Changing a helical minibinder against a cupin domain protein

The target was a cupin domain-containing protein from unclassified Alphaproteobacteria, and the sequence used may be just one domain of it. The site was a surface of beta strands and nearby loops, against which a 63-residue minibinder laid two helices.

Target sequence: MKGVKDSSGLYEVERRAYHAARPGFRIAELQISPTQKVPWHYHTNVHDTFYVVTGAIRIFLQGPKEEVRLTAGQTYSVPPKRPHLVTNAGDASAVFLVLQGIGEYDFVPLADARTGERGRKNSDVKKSL

Starting binder: QEEEEREEAERRFLAFKKRILKQFQAASKNLSKEQMEELVELFRILLKIRRRLFRRRRRLNRR

Modelled complex:
């Protein structure tokens, strides 16, 4: 599946703002509730560099398996093609920046991590498509 | 206490900026003029973000 250039319809957040969206880098500010998350995905060409403004987030990664917790002021970078999931690690809204660069942005969701599994799995309805 | 936390957050924002600079430099052994212009713009935007995130109640002390 080819990645998309705009991920905003793929998951819900309390607030999303772009400080920059240029060909070579993007800087987004996200606010997520304790139950919202950025689902499993990777980027083909860019690092994701996170900086937490308020609250706490937890990043789960694959290749290799890793879990990183960030609180306000902490940062972490995920290299291209490394699958990751971002969730709130606290009980209040978390606000963080993510700089995506250097290179062309995309968002490649993981097929098995698509939570729309509501009926599209290997069970009776997963067939076919 | 609030001032101390703000100063620490600003120091950590500097670390964030340094990490970005390293990624930019690693992506290009020699920055072209166009890449230099993008880097300048990136840090200008980060400065603007820093000001919004760590705004000290400025001067309405009325001076």
């Amino acid at each position: 599946m080819k990645g998309v250039k705009d991920s905003s319809g793929l998951y819900e957040v309390e607030r999303r703002a772009y400080h920059a969206a240029r060909p070579g880098f993007r800087i987004a500010e996200l606010q997520i509730s304790p139950t919202q998350k950025v689902p499993w995905h990777y980027h083909t060409n860019v690092h994701d560099t996170f900086y937490v403004v308020t609250g706490a987030i937890r990043i789960f990664l694959q290749g290799p398996k890793e879990e990183v917790r960030l609180t306000a002021g902490q940062t972490y970078s995920v290299p291209p093609k490394r699958p990751h999931l971002v969730t709130n690690a606290g009980d209040a809204s978390a606000v963080f920046l993510v700089l995506q660069g250097i290179g062309e942005y995309d968002f490649v969701p993981l097929a098995d991590a698509r939570t729309g599994e509501r009926g599209r799995k290997n069970s009776d309805v997963k067939k076919s498509l | 206490q609030e001032e101390e936390e703000r100063e620490e957050a600003e120091r950590r924002f500097l670390a964030f900026k340094k990490r970005i600079l390293k990624q930019f430099q690693a992506a290009s052994k020699n920055l072209s003029k166009e890449q230099m212009e993008e880097l300048v713009e990136l840090f200008r935007i980060l400065l603007k973000i820093r000001r919004r995130l760590f705004r000290r109640r400025r001067r309405l002390n009325r001076r």

All the structures and binding effects below were predicted by computation, and none was measured in a lab.

At the start, binder helix 1 lay over the target's His47, Thr49 and Tyr51, while helix 2 covered the target's His19, Arg22, Phe25 and Ile27. Each round altered the running best binder and was compared with it.

Round 1 tried I20Y/Q23G/I49H, and the interface was predicted to bind far worse. The binder's Ile20 had rested on target Thr49 and Leu99, its Gln23 had hydrogen-bonded to target Thr49 and Ser77, and its Ile49 had covered target His19 and Ile27. Glycine cannot make those side-chain bonds and tends to weaken helices, but the variant could not be placed reliably, so the cause stayed open.

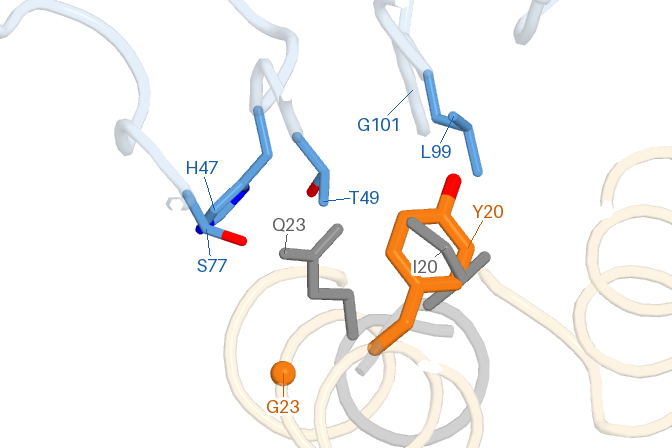
Q23G and I20Y near target His47, Thr49, Ser77 and Leu99, with old side chains gray, new ones orange and target residues blue. Throughout, dashed lines are the polar contacts of just the one model drawn; a bond that most other predictions lack is treated as absent in the text.

In round 2, swapping in F16M/L53Y/F54K left a far weaker predicted binder. The binder's Phe16 had spread across target Thr49, Phe50 and Tyr51, while on helix 2 its Leu53 met target Val53 and its Phe54 grazed target Tyr51. No trustworthy complex emerged. Losing a flat ring from the strand surface was one plausible cause.

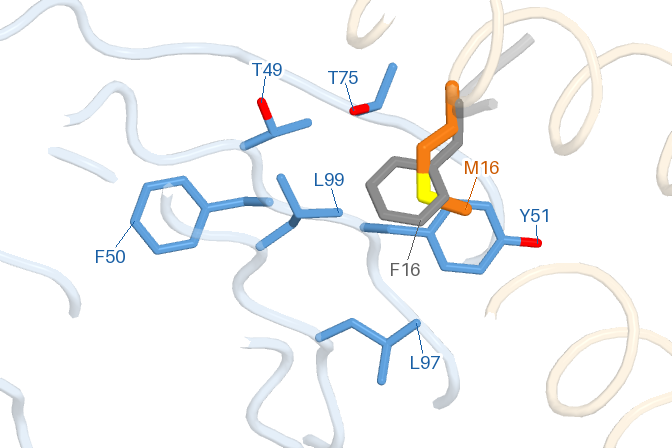
F16M beside target Thr49, Phe50 and Tyr51.

Relative to the running best, still the starting design, E41D/I45V in round 3 was predicted to bind about the same. On helix 2, Asp41 formed a salt bridge with target Arg22 as binder Glu38 lost its own. The smaller Val45 kept target His19 and Ala20 and traded Phe25 for Ile27. These exchanges seemed to cancel, and neither change was kept.

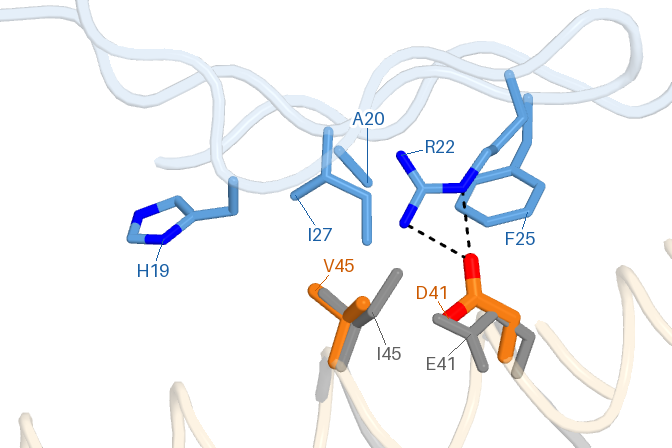
I45V and E41D among target His19, Ala20, Arg22, Phe25 and Ile27.

In round 4 the binder was changed by A15V/Q23N, and what followed was an improvement in computed binding. Position 15 on helix 1 made no lasting target contact either way. Binder Asn23, like the longer glutamine, leaned on target His47 and hydrogen-bonded to Thr49 and Ser77. Elsewhere, the binder's Arg19, Phe24 and Ile45 picked up target Ser77, Gly101 and Ile27, respectively. The helices may have settled more snugly, though neither change could be credited alone. This became the running best.

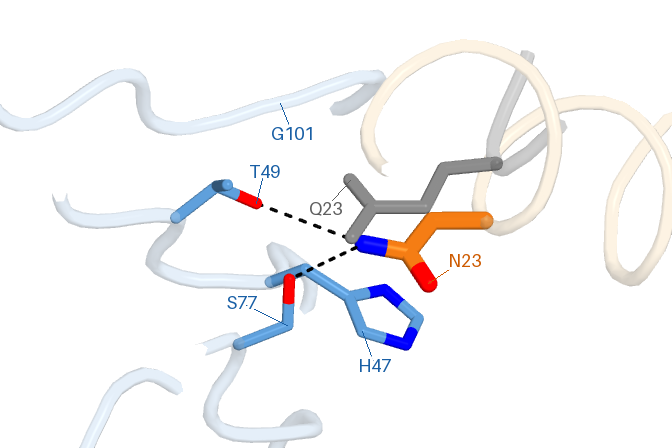
Q23N with target His47, Thr49, Ser77 and Gly101.

Taken as a set, R12K/N23Q/F54L in round 5 appeared neutral for predicted binding. Binder Lys12 stayed against target Gly73 but lacked arginine's hydrogen bond to the target's Ala72 backbone. The binder's Gln23 kept the same partners as asparagine, and its Leu54 had no lasting contact. Binder Arg56 gained a salt bridge to target Glu29, while also nearing the like-charged target Arg15. Either amide seemed workable at position 23, and the running best stood.

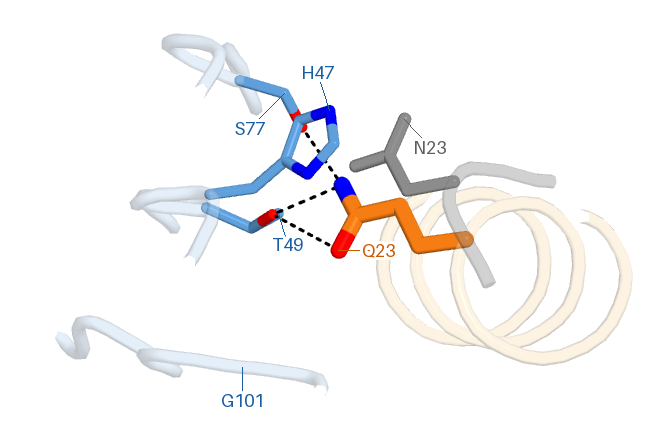
N23Q with target His47, Thr49, Ser77 and Gly101.

For the I45D variant in round 6, the modelled interface bound far worse. Binder Ile45 had lain against target His19, Phe25 and Ile27. Aspartate instead touched target Ala20 and formed a salt bridge with Arg22. In this background, the new charge pair apparently did not repay the lost nonpolar packing, and the change was dropped.

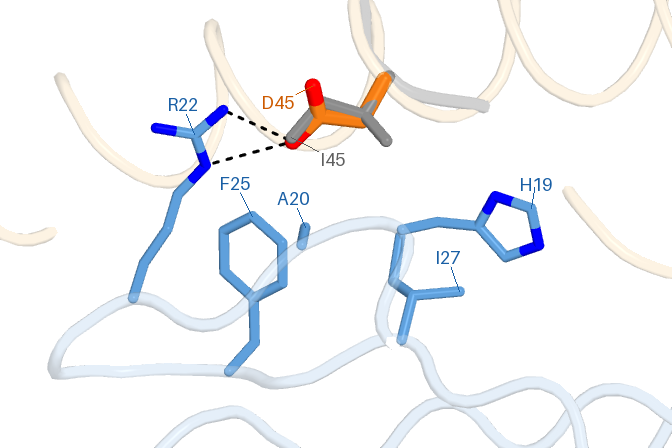
I45D among target His19, Ala20, Arg22, Phe25 and Ile27.

Swapping in F13Y/E41G/L46F in round 7 gave a much weaker predicted binder. The binder's Phe13 had sat on target Tyr51, its Glu41 on target Arg22, and its Leu46 on target Ile27 and Leu99. Added bulk or a glycine within helix 2 could have hurt, but without a dependable binding position the contacts could not say which.

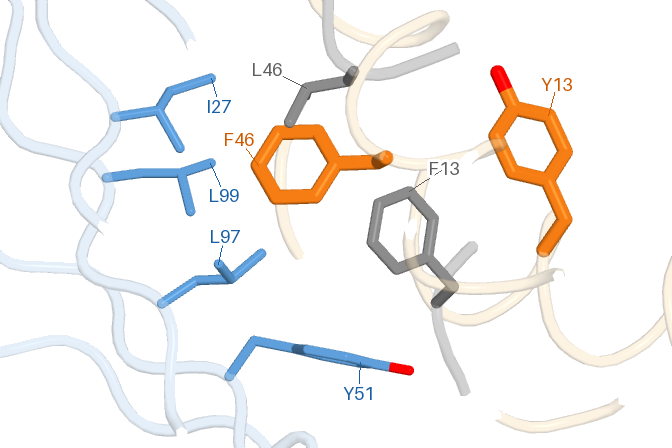
L46F and F13Y near target Ile27, Tyr51, Leu97 and Leu99.

Compared with the running best, R52E in round 8 was predicted to bind better. Binder Arg52, originally paired with target Glu29, by now only brushed target His19, and Glu52 made no stable target contact. One helical turn along, binder Arg56 gained a salt bridge to target Glu29 and came close to target Arg15. Less positive charge near that target arginine may have helped. The explanation was tentative, since the same bridge had appeared without benefit in round 5, and helix 2 lost some packing on target His19 and Ile27. R52E was carried forward.

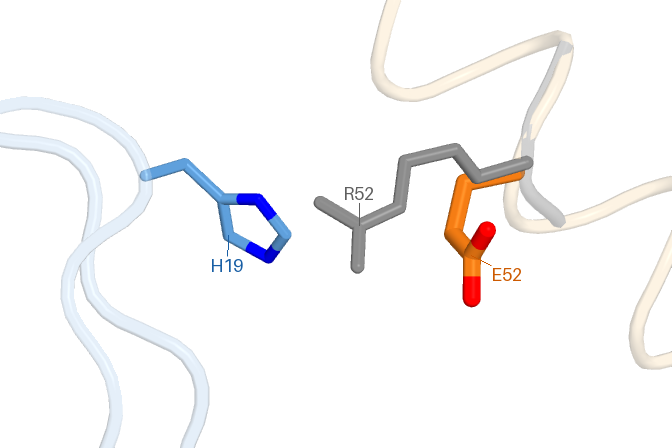
R52E near target His19.

Taken on its own, R12F in round 9 appeared to strongly disfavor computed binding. Binder Arg12 had lain against target Gly73, whereas phenylalanine went to target Tyr51 and Leu97 and the binder shifted. Its Phe13 lost target Tyr51, and its Arg19 lost target Thr75 and Ser77. The new ring probably competed for a surface already in use, and fresh contacts along helix 1 did not compensate.

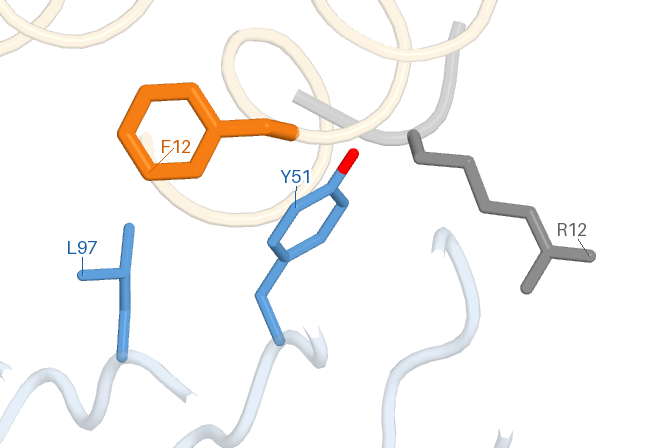
R12F beside target Tyr51 and Leu97, with the old binder laid onto the new pose.

For R12K/L42F in round 10, the interface was predicted to bind far worse. Binder Lys12 still touched target Gly73, and binder Phe42 met target Phe25 and Leu99 just as leucine had, so the contacts did not explain the drop. Since a variant with R12K had been tolerated earlier, crowding by the larger ring at position 42 was a reasonable but unproven suspicion.

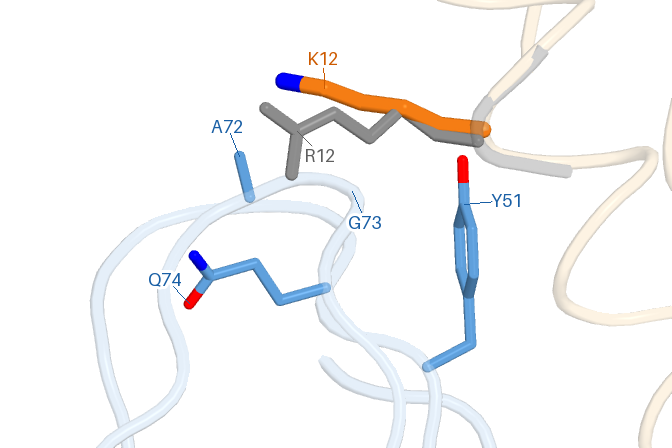
R12K near target Tyr51, Ala72, Gly73 and Gln74.

In round 11, bringing in N23L/E38W left a weaker predicted binder. Binder Leu23 kept target His47 but had no polar group for Thr49 and Ser77. Binder Trp38 spread over target Pro23, Gly24 and Phe25, giving up a salt bridge to target Arg22 that binder Glu41 took over. Helix 1 also lost some packing, so the added loop coverage may have been outweighed by losses there.

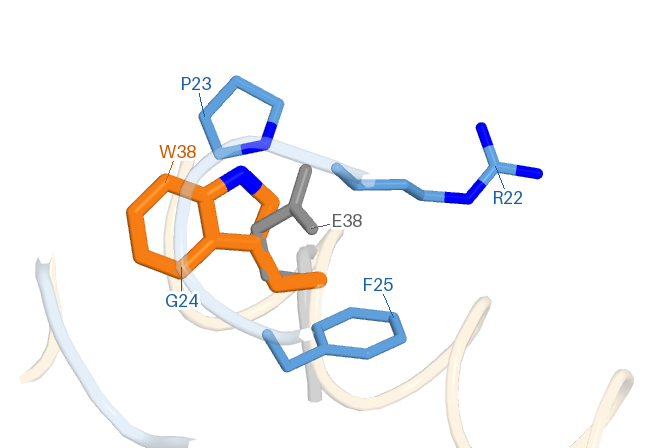
E38W beside target Arg22, Pro23, Gly24 and Phe25.

Relative to the running best, E41Q in round 12 was expected to bind about the same. Binder Gln41 still lay against target Arg22 and also reached Phe25. A negative charge there therefore seemed dispensable in this background, and the change was not kept.

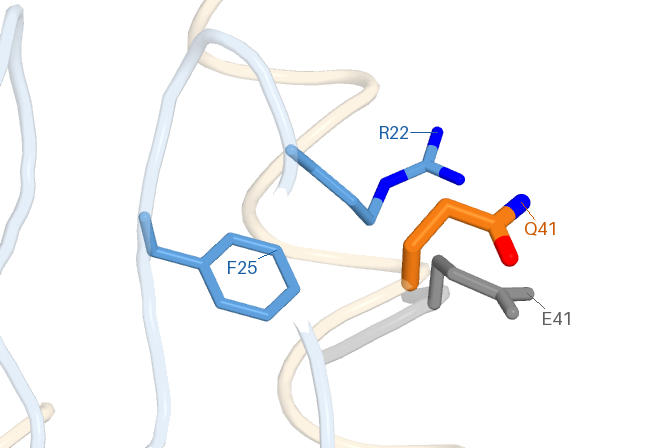
E41Q with target Arg22 and Phe25.

In round 13 the binder received R19V/E38M/I45D, and predicted binding improved. On helix 1, Val19 kept target Thr49 and Thr75 but no longer reached Ser77. On helix 2, Met38 gave up the salt bridge to target Arg22 and nestled against target Gly24, Phe25 and Ile102, while Asp45 left target Phe25 and paired with Arg22. I45D had done badly alone, so context mattered. Perhaps aspartate no longer competed with binder Glu38 for the arginine, while methionine supplied nonpolar cover, although R19V and the earlier R52E could also have contributed. All three changes entered the running best.

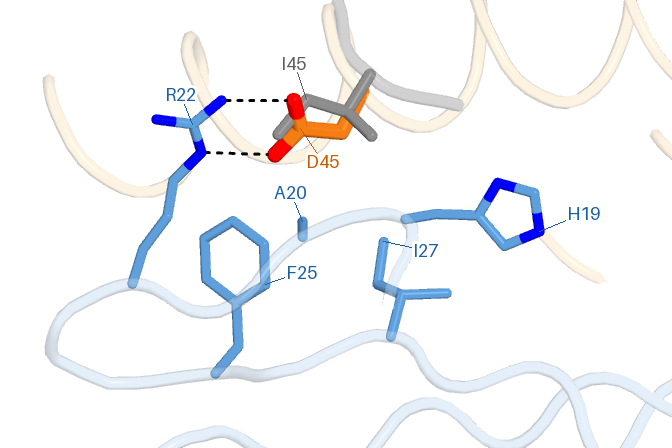
I45D with target His19, Ala20, Arg22, Phe25 and Ile27.

Taken together, F16Y/I20F in round 14 appeared to heavily disfavor modelled binding. The binder's Phe16 and Ile20 had sat a turn apart, both touching target Thr49. Adding a hydroxyl to one and a ring to the other may have overfilled that patch, though the variant's placement was too uncertain to show it.

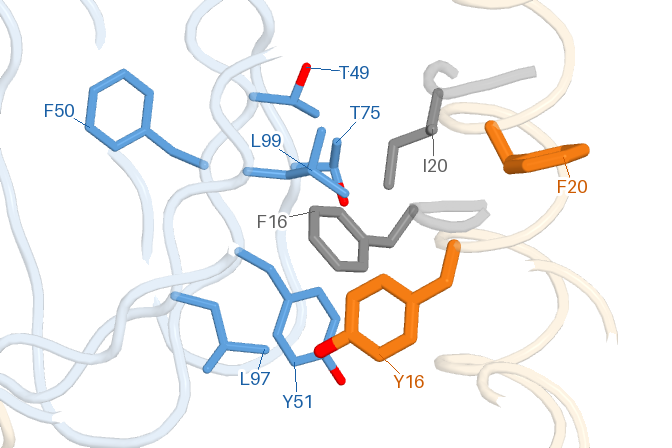
F16Y and I20F near target Thr49, Phe50, Tyr51 and Leu99, with the variant laid onto the earlier design's pose.

For A9L/I49V in round 15, the computed interface bound much as before. Binder Leu9, like alanine, only skimmed target Tyr51. Binder Val49 kept target His19 and exchanged Ile27 for Leu97. Helix 2 gained some packing elsewhere, while binder Arg12 lost its hydrogen bond to target Ala72. It looked like an even trade, and the running best stayed.

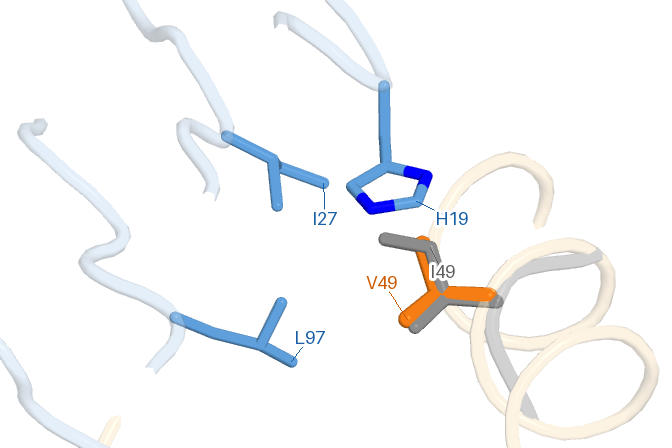
I49V among target His19, Ile27 and Leu97.

Swapping in I20A in round 16 left a predicted binder of about equal strength. The binder's new alanine lost target Thr49 and scarcely reached Leu99, but binder Phe16 now touched that target leucine, possibly making up the difference. Isoleucine was retained, though its bulk seemed unnecessary.

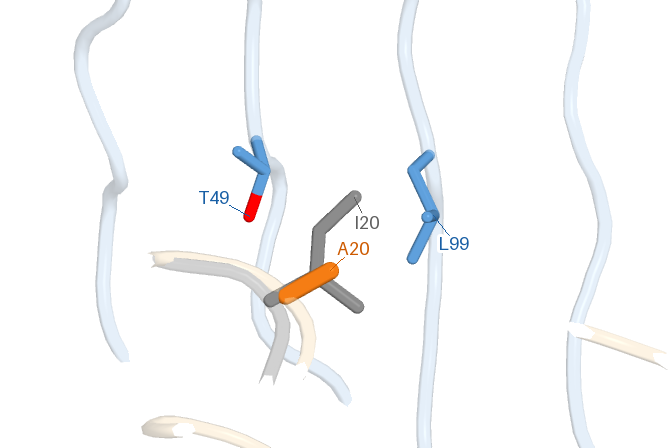
I20A beside target Thr49 and Leu99.

Against the running best, F16L/M38L/D45R in round 17 was predicted to bind worse. Binder Leu16 touched target Tyr51 and Leu99 but not Thr49 or Phe50, and binder Leu38 lost target Gly24. Binder Arg45 hydrogen-bonded to the target's His19 backbone, but being positive it could not keep the salt bridge to target Arg22. Any of these losses might have mattered.

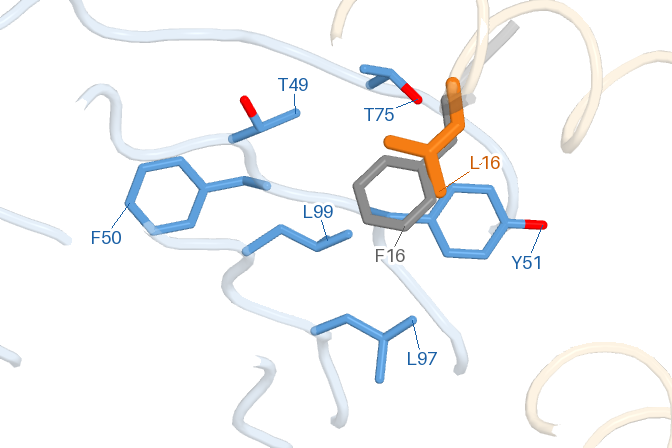
F16L near target Thr49, Phe50, Tyr51 and Leu99.

In round 18 the binder was changed by A9V/F16Y/I20M, and a large fall in predicted binding followed. The binder's Ala9 had been peripheral, whereas its Phe16 and Ile20 had covered the strands around target Thr49. No reliable arrangement was found. F16Y was shared with round 14, which cast suspicion on the hydroxyl without isolating it.

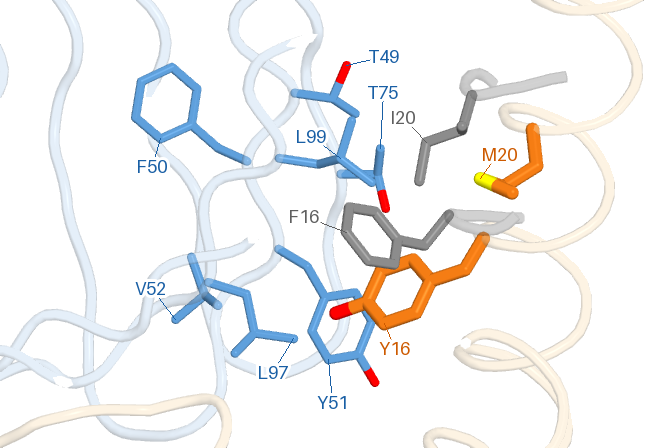
F16Y and I20M near target Thr49, Phe50, Tyr51 and Leu99, with the variant laid onto the earlier design's pose.

The overall best was the round 13 design, carrying A15V/R19V/Q23N/E38M/I45D/R52E. It was predicted to bind far better than the start, with a confidently modelled interface.

Final binder: QEEEEREEAERRFLVFKKVILKNFQAASKNLSKEQMEMLVELFRDLLKIRRELFRRRRRLNRR

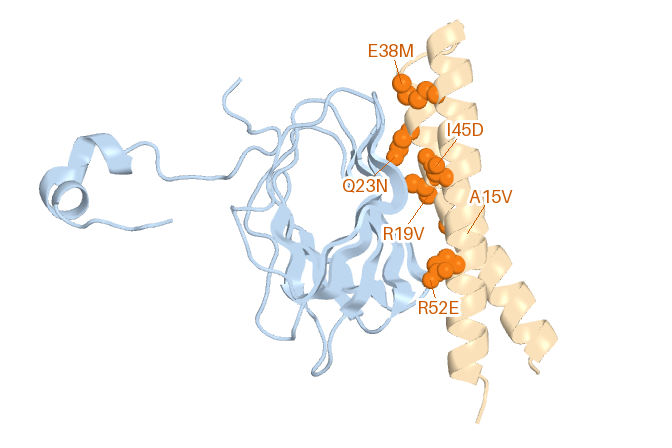
The whole final complex, with the target pale blue, the binder pale orange and side chains that differ from the start as orange spheres.

On binder helix 1, the predictions favored phenylalanines at 13 and 16 over the strand bearing target Tyr51, and an amide at 23 to hydrogen-bond with target Thr49 and Ser77. Every variant that replaced Phe16 or removed that amide fared worse, though always alongside other changes. Position 20 accepted isoleucine or alanine, while larger residues appeared only in poor variants. Position 12 suited arginine or lysine beside target Gly73, and phenylalanine there was one to avoid.

On helix 2, they favored aliphatic side chains at 38, 42 and 49 over target Phe25, Leu99 and Ile27, an acidic partner for target Arg22, and glutamate over arginine at 52. Position 41 was forgiving of similar polar residues, whereas a ring at 42 looked risky. Aspartate at 45 was favored only in combination, with methionine at 38 covering the neighboring nonpolar surface of the target.